# Nanobody mutations at the interface with an Alteromonas HPF/RaiA protein

A helical glutamate, next to a tyrosine, lay at the centre of the site on the target, an HPF/RaiA family ribosome-associated protein from Alteromonas. All structures and mutation effects were inferred from computer predictions, and none was measured.

Target sequence: MHIKINSRDFSVTPALGKFIDEKMKFALSRYSQRIRVAELTLKDINGPRGGIDKQCTIKMKLNQFKTLVVEDTSEDAYESITACCQRAKRRIERHFNRARSQSRRPSHAQI

Starting nanobody: DVQLQASGGGSVQAGGSLRLSCVASQNISSFTFMGWYRQVPGSQRERVALIIDNMRLYAGSVEGRFTISRDNAKNSIYLQMNNLKPEDSAVYYCRATSDRRYWGQGTQVTVSS

In silico complex, binder last:
Amino acid sequence: MHIKINSRDFSVTPALGKFIDEKMKFALSRYSQRIRVAELTLKDINGPRGGIDKQCTIKMKLNQFKTLVVEDTSEDAYESITACCQRAKRRIERHFNRARSQSRRPSHAQI
Amino acid sequence: DVQLQASGGGSVQAGGSLRLSCVASQNISSFTFMGWYRQVPGSQRERVALIIDNMRLYAGSVEGRFTISRDNAKNSIYLQMNNLKPEDSAVYYCRATSDRRYWGQGTQVTVSS
Repeated sequence: MHIKINSRDFSVTPALGKFIDEKMKFALSRYSQRIRVAELTLKDINGPRGGIDKQCTIKMKLNQFKTLVVEDTSEDAYESITACCQRAKRRIERHFNRARSQSRRPSHAQI
Repeated sequence: DVQLQASGGGSVQAGGSLRLSCVASQNISSFTFMGWYRQVPGSQRERVALIIDNMRLYAGSVEGRFTISRDNAKNSIYLQMNNLKPEDSAVYYCRATSDRRYWGQGTQVTVSS
């Protein structure tokens, strides 16, 4: 799994970049073999006006040309990133759990 | 709905200490993002300190002076503020996020020189 961090009209400090990397790995590491690229994009949609203006988008590009997308917007980039990573985890879990629940064979523990 | 009740503000001389408390009306163990923000009239609300999972994050201006903590048994979040400076004067707000986002009411902190 390759992690990409993009920003638009927004400066990503070294501290913020490290936080993003850690949160994305924590959220998605269980599925790292099934995700080619996990791309996080930050955008400041209101600029100096303030308000709810830090948009986080996560695109998860899977091995089968499937892309899962989640988004969250908040006043604070740390909050939008946190919520977006949680949405990403839930979204990818639903994707693979739905595929597994459609199997006709019992799932066996595999190491 | 979750209610957040912030308290512990007041007036103190520079170099003094205050402890802010934010009590939730429900169990906080499910909250994934909690923190303290502050606002001076005419300015945007700024981040002070956050608890995200096992991480504690601080604004550079308060690092080493402020400590954020949580007590799940008391459904509470705290901000211990030491070595206070006049520039720390603001209204302090607690923030908590689960499936919804909540603000506490503000508590005024005034630091005189």

Numbering is sequential along each chain and follows no antibody scheme. All mutations were in the binder, and each design was compared with the parent sequence, the best obtained up to that point.

1. The first design carried p.Asp53Tyr/p.Thr97Asn/p.Arg101Trp. In CDR2, Asp53 had formed a salt bridge with target Lys23. In CDR3, Thr97 had hydrogen-bonded to target Glu79, and Arg101 had bridged target Asp72 and Glu79. Computed binding went down sharply, and the complex could not be modelled reliably. Removing complementary charges was a plausible cause, although the mutations were not separated.

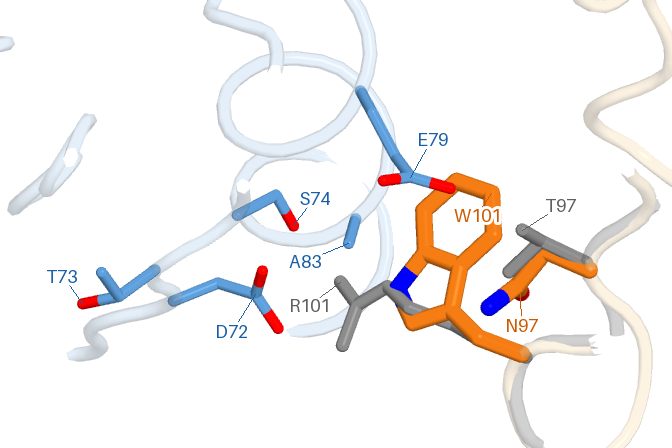
Binder p.Thr97Asn/p.Arg101Trp overlaid on the parent pose near target Asp72 and Glu79, with old side chains gray, new ones orange and target residues blue. Only one of the repeated predictions is pictured each time, with dashes for its possible hydrogen bonds; the description keeps to bonds found in a majority of the models.

2. The mutation p.Ser98Val replaced a CDR3 serine that had no persistent target contact. Computed binding went down. Valine made no lasting contact either, and binder Arg101 gained packing against target Glu79, so the contacts did not explain the decline.

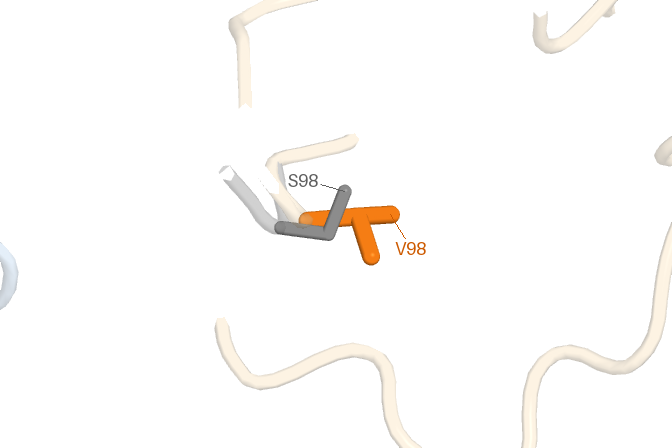
Binder p.Ser98Val, with no target residue near enough to draw.

3. In p.Phe33Tyr/p.Ser98Val, the same serine was changed along with CDR1 Phe33, which had rested against target Tyr78 and Glu79. Again, computed binding went down. Tyr33 kept both contacts and reached target Thr82, Val98 stayed out of contact, and binder Thr97 lost its hydrogen bond to target Glu79. Because the valine was unfavorable alone, the decline could not be assigned to the tyrosine.

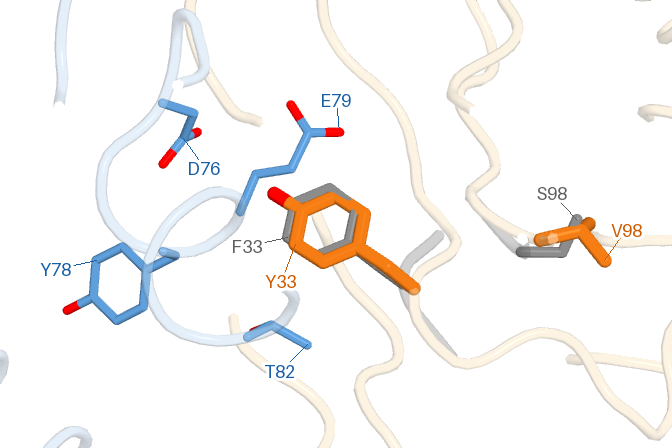
Binder p.Phe33Tyr/p.Ser98Val with target Tyr78, Glu79 and Thr82.

4. With p.Arg101Lys, lysine replaced the CDR3 arginine that bridged target Asp72 and Glu79. Computed binding held about level, and the parent sequence was retained. Lys101 kept the salt bridge to target Asp72 but only packed against Glu79. Either positive side chain apparently suited this acidic patch.

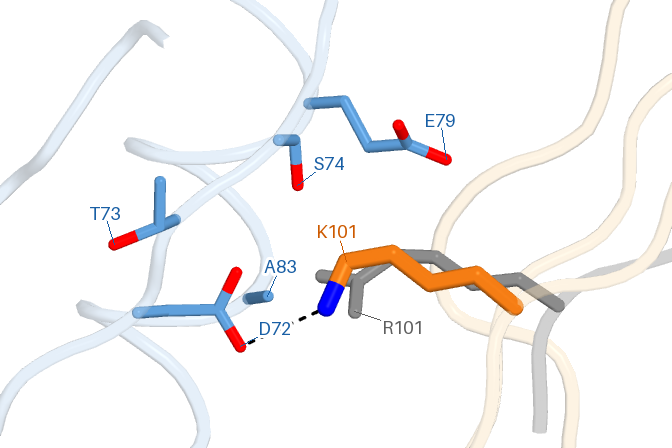
Binder p.Arg101Lys with target Asp72, Ser74 and Glu79.

5. The pair p.Leu50Tyr/p.Arg95Gln altered a CDR2 leucine lying against target Tyr78 and a CDR3 arginine paired with target Glu79. Computed binding went down steeply, leaving no dependable pose. The larger ring may have crowded the interface, or neutral glutamine may have left the glutamate's charge poorly compensated.

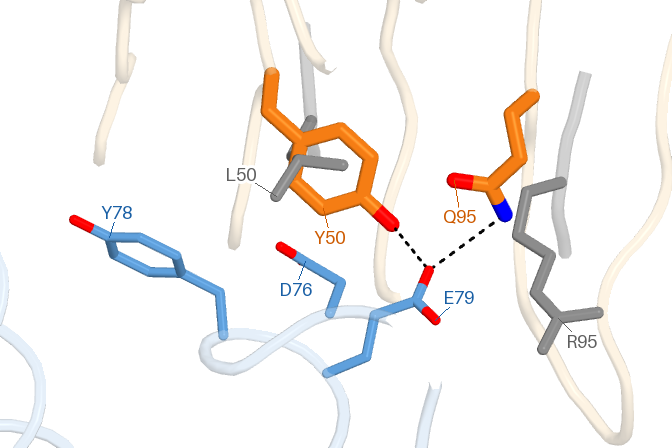
Binder p.Leu50Tyr/p.Arg95Gln with target Asp76, Tyr78 and Glu79.

6. The mutation p.Phe33Lys put a positive charge in place of the CDR1 ring that touched target Tyr78 and Glu79. This brought computed binding down. The nanobody adopted a different pose, with Lys33 forming a salt bridge to target Glu79 and a hydrogen bond to Ser74. These polar contacts apparently did not make up for the ring's packing.

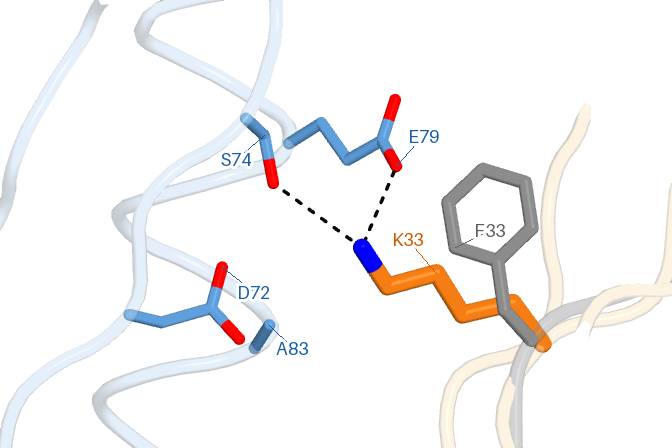
Binder p.Phe33Lys near target Ser74 and Glu79, with the parent overlaid on the variant's pose.

7. Next came p.Thr32Leu/p.Met55Phe/p.Leu57Pro. CDR1 Thr32 had packed against and hydrogen-bonded to target Gln86. In CDR2, Met55 had touched target Phe19 and Lys23, and Leu57 had touched target Phe19 and Tyr78. Computed binding went up, and this design became the parent sequence. Leu32 kept only the packing on target Gln86, Phe55 lay against target Phe19 and Glu22, and Pro57 contacted target Tyr78. Binder Ile52 also reached target Tyr78 as binder Phe33 and Leu50 left it, while framework Tyr37 switched its hydrogen bond from target Asp76 to Glu79. A better nonpolar fit along the helices may have been responsible, but no single mutation could be credited.

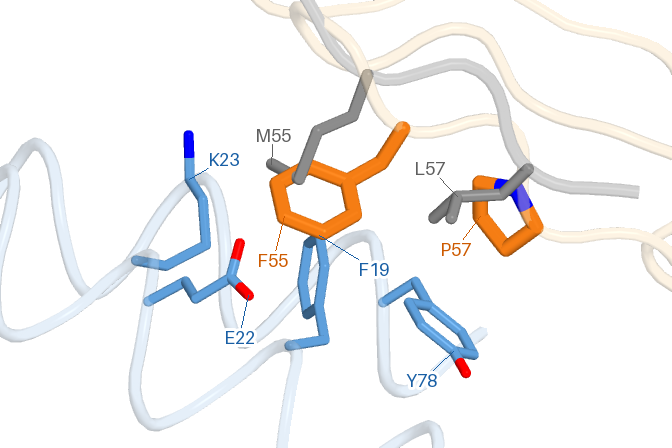
Binder p.Met55Phe/p.Leu57Pro with target Phe19, Glu22, Lys23 and Tyr78.

8. In p.Ile52Leu/p.Arg95Tyr, the affected residues were CDR2 Ile52, nestled among target Phe19, Tyr78 and Thr82, and CDR3 Arg95, which now bridged target Glu75 and Glu79. Computed binding went far down, and no trustworthy pose emerged. As in design 5, a large loss accompanied removal of this arginine, suggesting that its charge mattered, although the altered branching at position 52 could also have contributed.

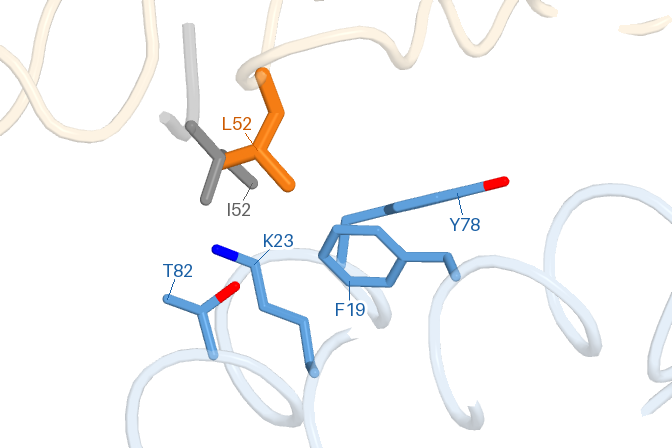
Binder p.Ile52Leu with target Phe19, Lys23, Tyr78 and Thr82.

9. The single mutation p.Ile52Phe enlarged the side chain between target Phe19, Tyr78 and Thr82. Computed binding went down markedly. Phe52 touched target Phe19, Lys23 and Thr82 but not Tyr78. Binder Asp53 lost its salt bridge to target Lys23, and binder Phe55 left target Glu22. The ring probably fitted this hydrophobic patch poorly and displaced its neighbors.

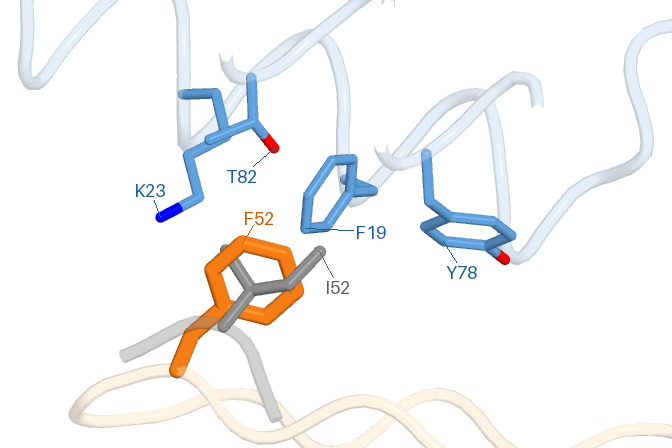
Binder p.Ile52Phe with target Phe19, Lys23, Tyr78 and Thr82.

10. The combination p.Ile52Asn/p.Arg101Tyr changed the same isoleucine and the CDR3 arginine that bridged target Asp72 and Glu79 and hydrogen-bonded to Ser74. Computed binding went down by a wide margin. Asn52 traded its packing for a hydrogen bond to target Lys23. Tyr101 touched Glu75 and the target's own Ile52, and hydrogen-bonded to the target Glu75 backbone. Binder Tyr37 lost contact with target Glu79. Losing both hydrophobic packing and charge pairing probably outweighed the new contacts.

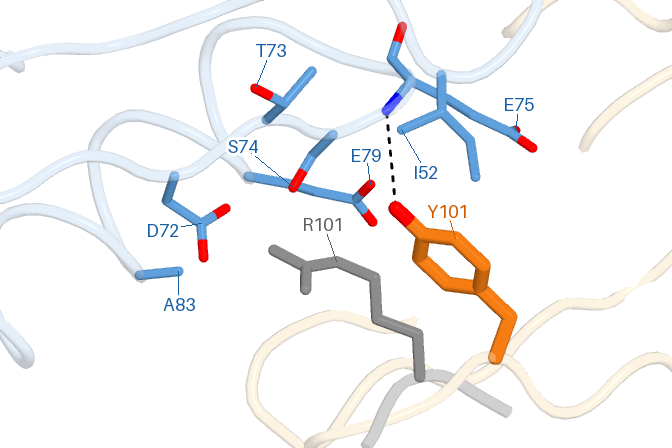
Binder p.Arg101Tyr with target Ile52, Asp72, Ser74, Glu75 and Glu79.

11. With p.Ile52Val/p.Phe55Val, two CDR2 side chains were shortened: Ile52, against target Phe19, Tyr78 and Thr82, and Phe55, against target Phe19 and Glu22. The pair took computed binding down. Val52 no longer reached target Tyr78, Val55 touched only target Phe19, and framework Arg47 also left target Tyr78. Thinner coverage of the aromatic patch was a likely cause.

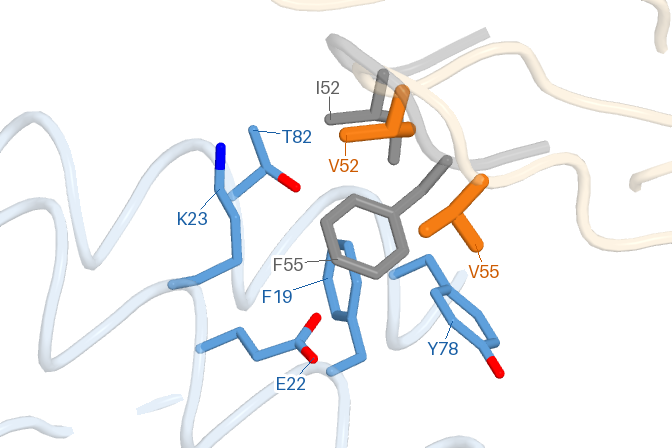
Binder p.Ile52Val/p.Phe55Val with target Phe19, Glu22, Tyr78 and Thr82.

12. In p.Ile52Val/p.Pro57Met, the same shortening at position 52 accompanied replacement of the CDR2 proline resting on target Tyr78. Computed binding went down here too. Met57 kept that contact, but Val52 touched only target Phe19 and Lys23, and binder Tyr37 moved its hydrogen bond from target Glu79 back to Asp76. Valine at position 52 was shared with design 11 and may have been too small, although it was never tested alone.

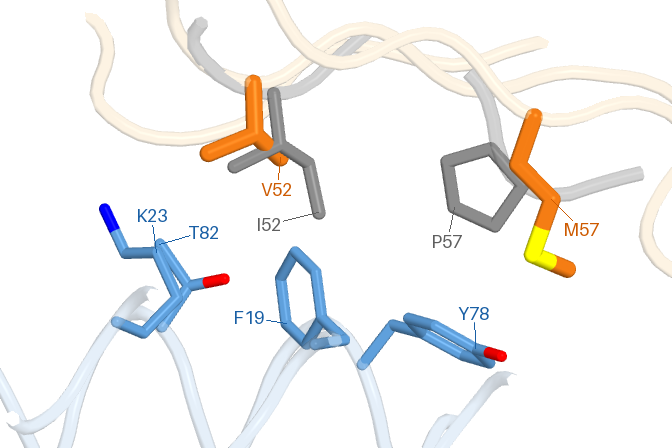
Binder p.Ile52Val/p.Pro57Met with target Phe19, Lys23, Tyr78 and Thr82.

13. The pair p.Phe33Tyr/p.Arg56Lys changed the CDR1 ring, now against target Glu79 and Thr82, and a CDR2 arginine without a consistent target contact. Computed binding went up, and both mutations entered the parent sequence. Tyr33 kept the packing and added a hydrogen bond to target Glu79, while Lys56 remained out of contact. Binder Leu32, Tyr37 and Leu50 gained contacts with target Ala83, Glu75 and Glu79, respectively. The hydroxyl, which made no such bond in design 3, offered a plausible explanation, but an effect of Lys56 was not excluded.

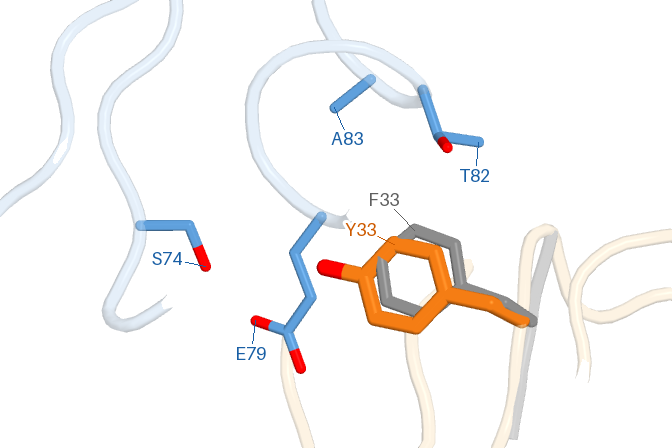
Binder p.Phe33Tyr with target Ser74, Glu79, Thr82 and Ala83.

14. The mutation p.Leu32Thr restored the starting CDR1 residue where leucine had packed against target Ala83 and Gln86. Computed binding went down substantially. Thr32 regained its hydrogen bond to target Gln86 but did not reach Ala83, and the new contacts of binder Tyr37 and Leu50 disappeared. In this background, nonpolar bulk seemed worth more than an exposed hydrogen bond, which competes with water.

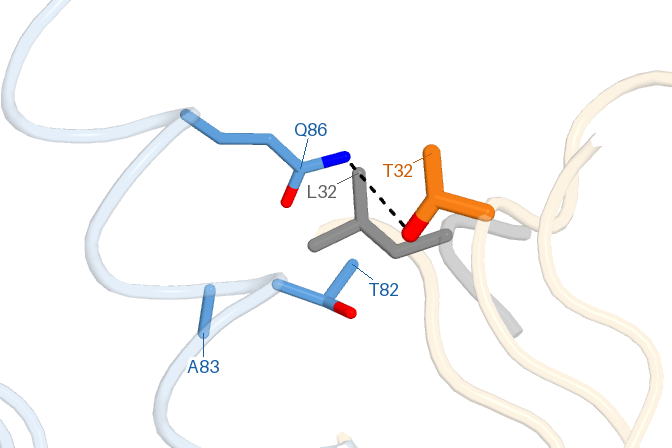
Binder p.Leu32Thr with target Thr82, Ala83 and Gln86.

15. With p.Phe55Leu, an aliphatic side chain replaced the CDR2 ring lying on target Phe19 and Glu22. Computed binding went down. Leu55 touched target Phe19 and Tyr78, while binder Ile52 lost contact with target Thr82. Leucine may have disturbed the packing of that nearby isoleucine.

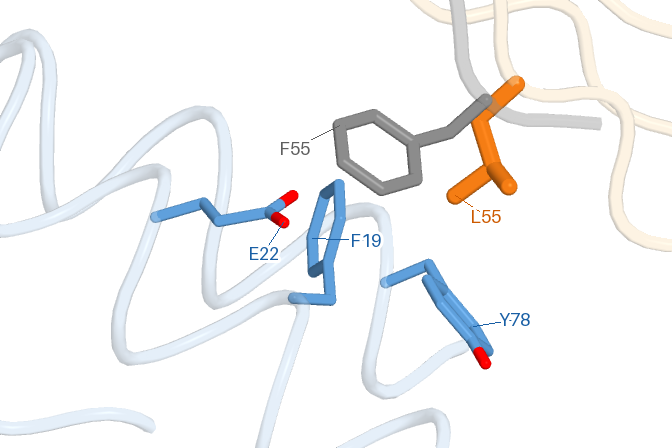
Binder p.Phe55Leu with target Phe19, Glu22 and Tyr78.

16. The mutation p.Thr97Ala trimmed a CDR3 threonine that no longer held a regular target contact. Computed binding went up, making this the new parent sequence. Ala97 had no stable contact either, but binder Asp99 gained a salt bridge to target Arg90 and binder Arg101 regained one to target Glu79. Binder Leu32 left target Ala83, and binder Arg95 lost a hydrogen bond to target Ser74. The smaller residue may have let the loop position its charges better.

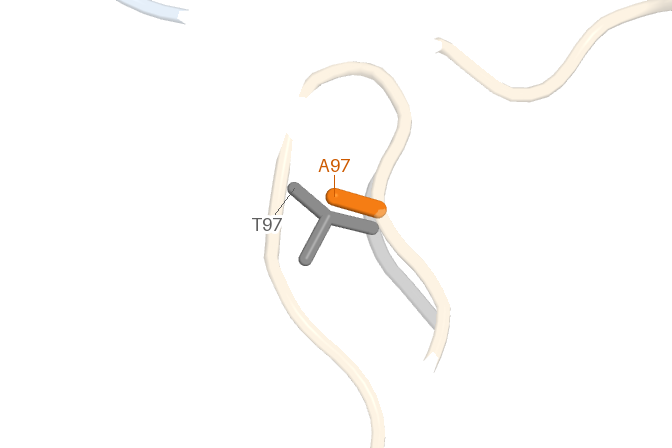
Binder p.Thr97Ala, with no target residue within drawing range.

17. In p.Phe55Val/p.Pro57Val, valines replaced the CDR2 residues touching target Phe19 and Glu22 (Phe55) and target Tyr78 (Pro57). Computed binding was essentially unchanged, and the parent sequence stood. Val55 kept only target Phe19 and Val57 kept target Tyr78, while the bridge from binder Asp99 to target Arg90 disappeared. Neither ring therefore seemed indispensable, which pointed to Val52 as the likelier liability in design 11.

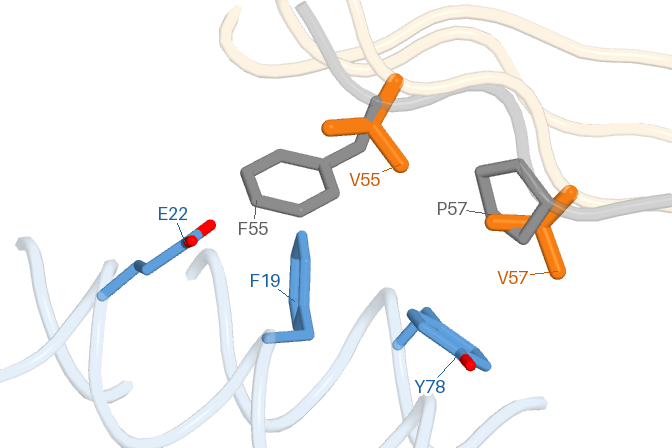
Binder p.Phe55Val/p.Pro57Val with target Phe19, Glu22 and Tyr78.

Design 16 was the best overall, with a confidently modelled interface and computed binding far above that of the starting nanobody. It carried p.Thr32Leu/p.Phe33Tyr/p.Met55Phe/p.Arg56Lys/p.Leu57Pro/p.Thr97Ala.

Final sequence: DVQLQASGGGSVQAGGSLRLSCVASQNISSFLYMGWYRQVPGSQRERVALIIDNFKPYAGSVEGRFTISRDNAKNSIYLQMNNLKPEDSAVYYCRAASDRRYWGQGTQVTVSS

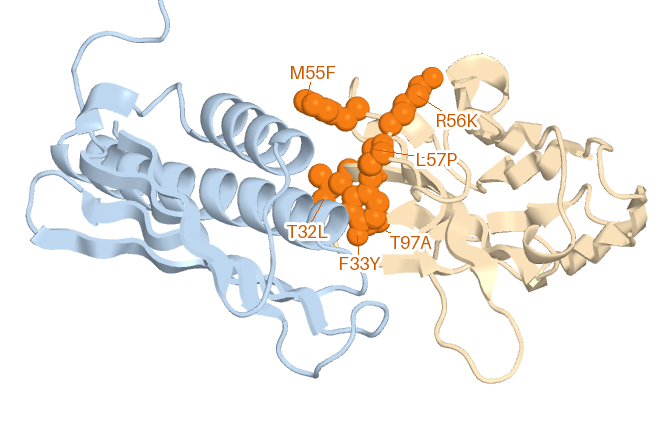
The final complex, with the target pale blue, the binder pale orange and side chains that differ from the start shown as orange spheres.

The predictions favored a binder that met the target's acidic patch with positive charge. Binder Arg95 paired with target Glu75 and Glu79, and Arg101 with target Asp72 and Glu79, although lysine served about equally at position 101 in the starting background. Binder Tyr33 and Tyr37 supplied packing and hydrogen bonds to the central target Glu79. Further salt bridges joined binder Arg47, Asp53 and Asp99 to target Asp76, Lys23 and Arg90, respectively.

On the helices, the predictions favored well-fitted nonpolar side chains: isoleucine at binder position 52 against target Phe19, Tyr78 and Thr82, and leucine at 32 against target Gln86. Phenylalanine at 55 and proline at 57 covered the aromatic patch, with paired valines tolerated. Within CDR3, alanine was preferred to threonine at 97, and serine to valine at 98. The predictions disfavored lysine at 33, leucine at 55 and, most strongly among single mutations, phenylalanine at 52 and a return to threonine at 32. Every design that replaced Ile52 or removed the charge at 95 or 101 lost computed binding, though usually alongside other mutations, so the predictions favored preserving all three features.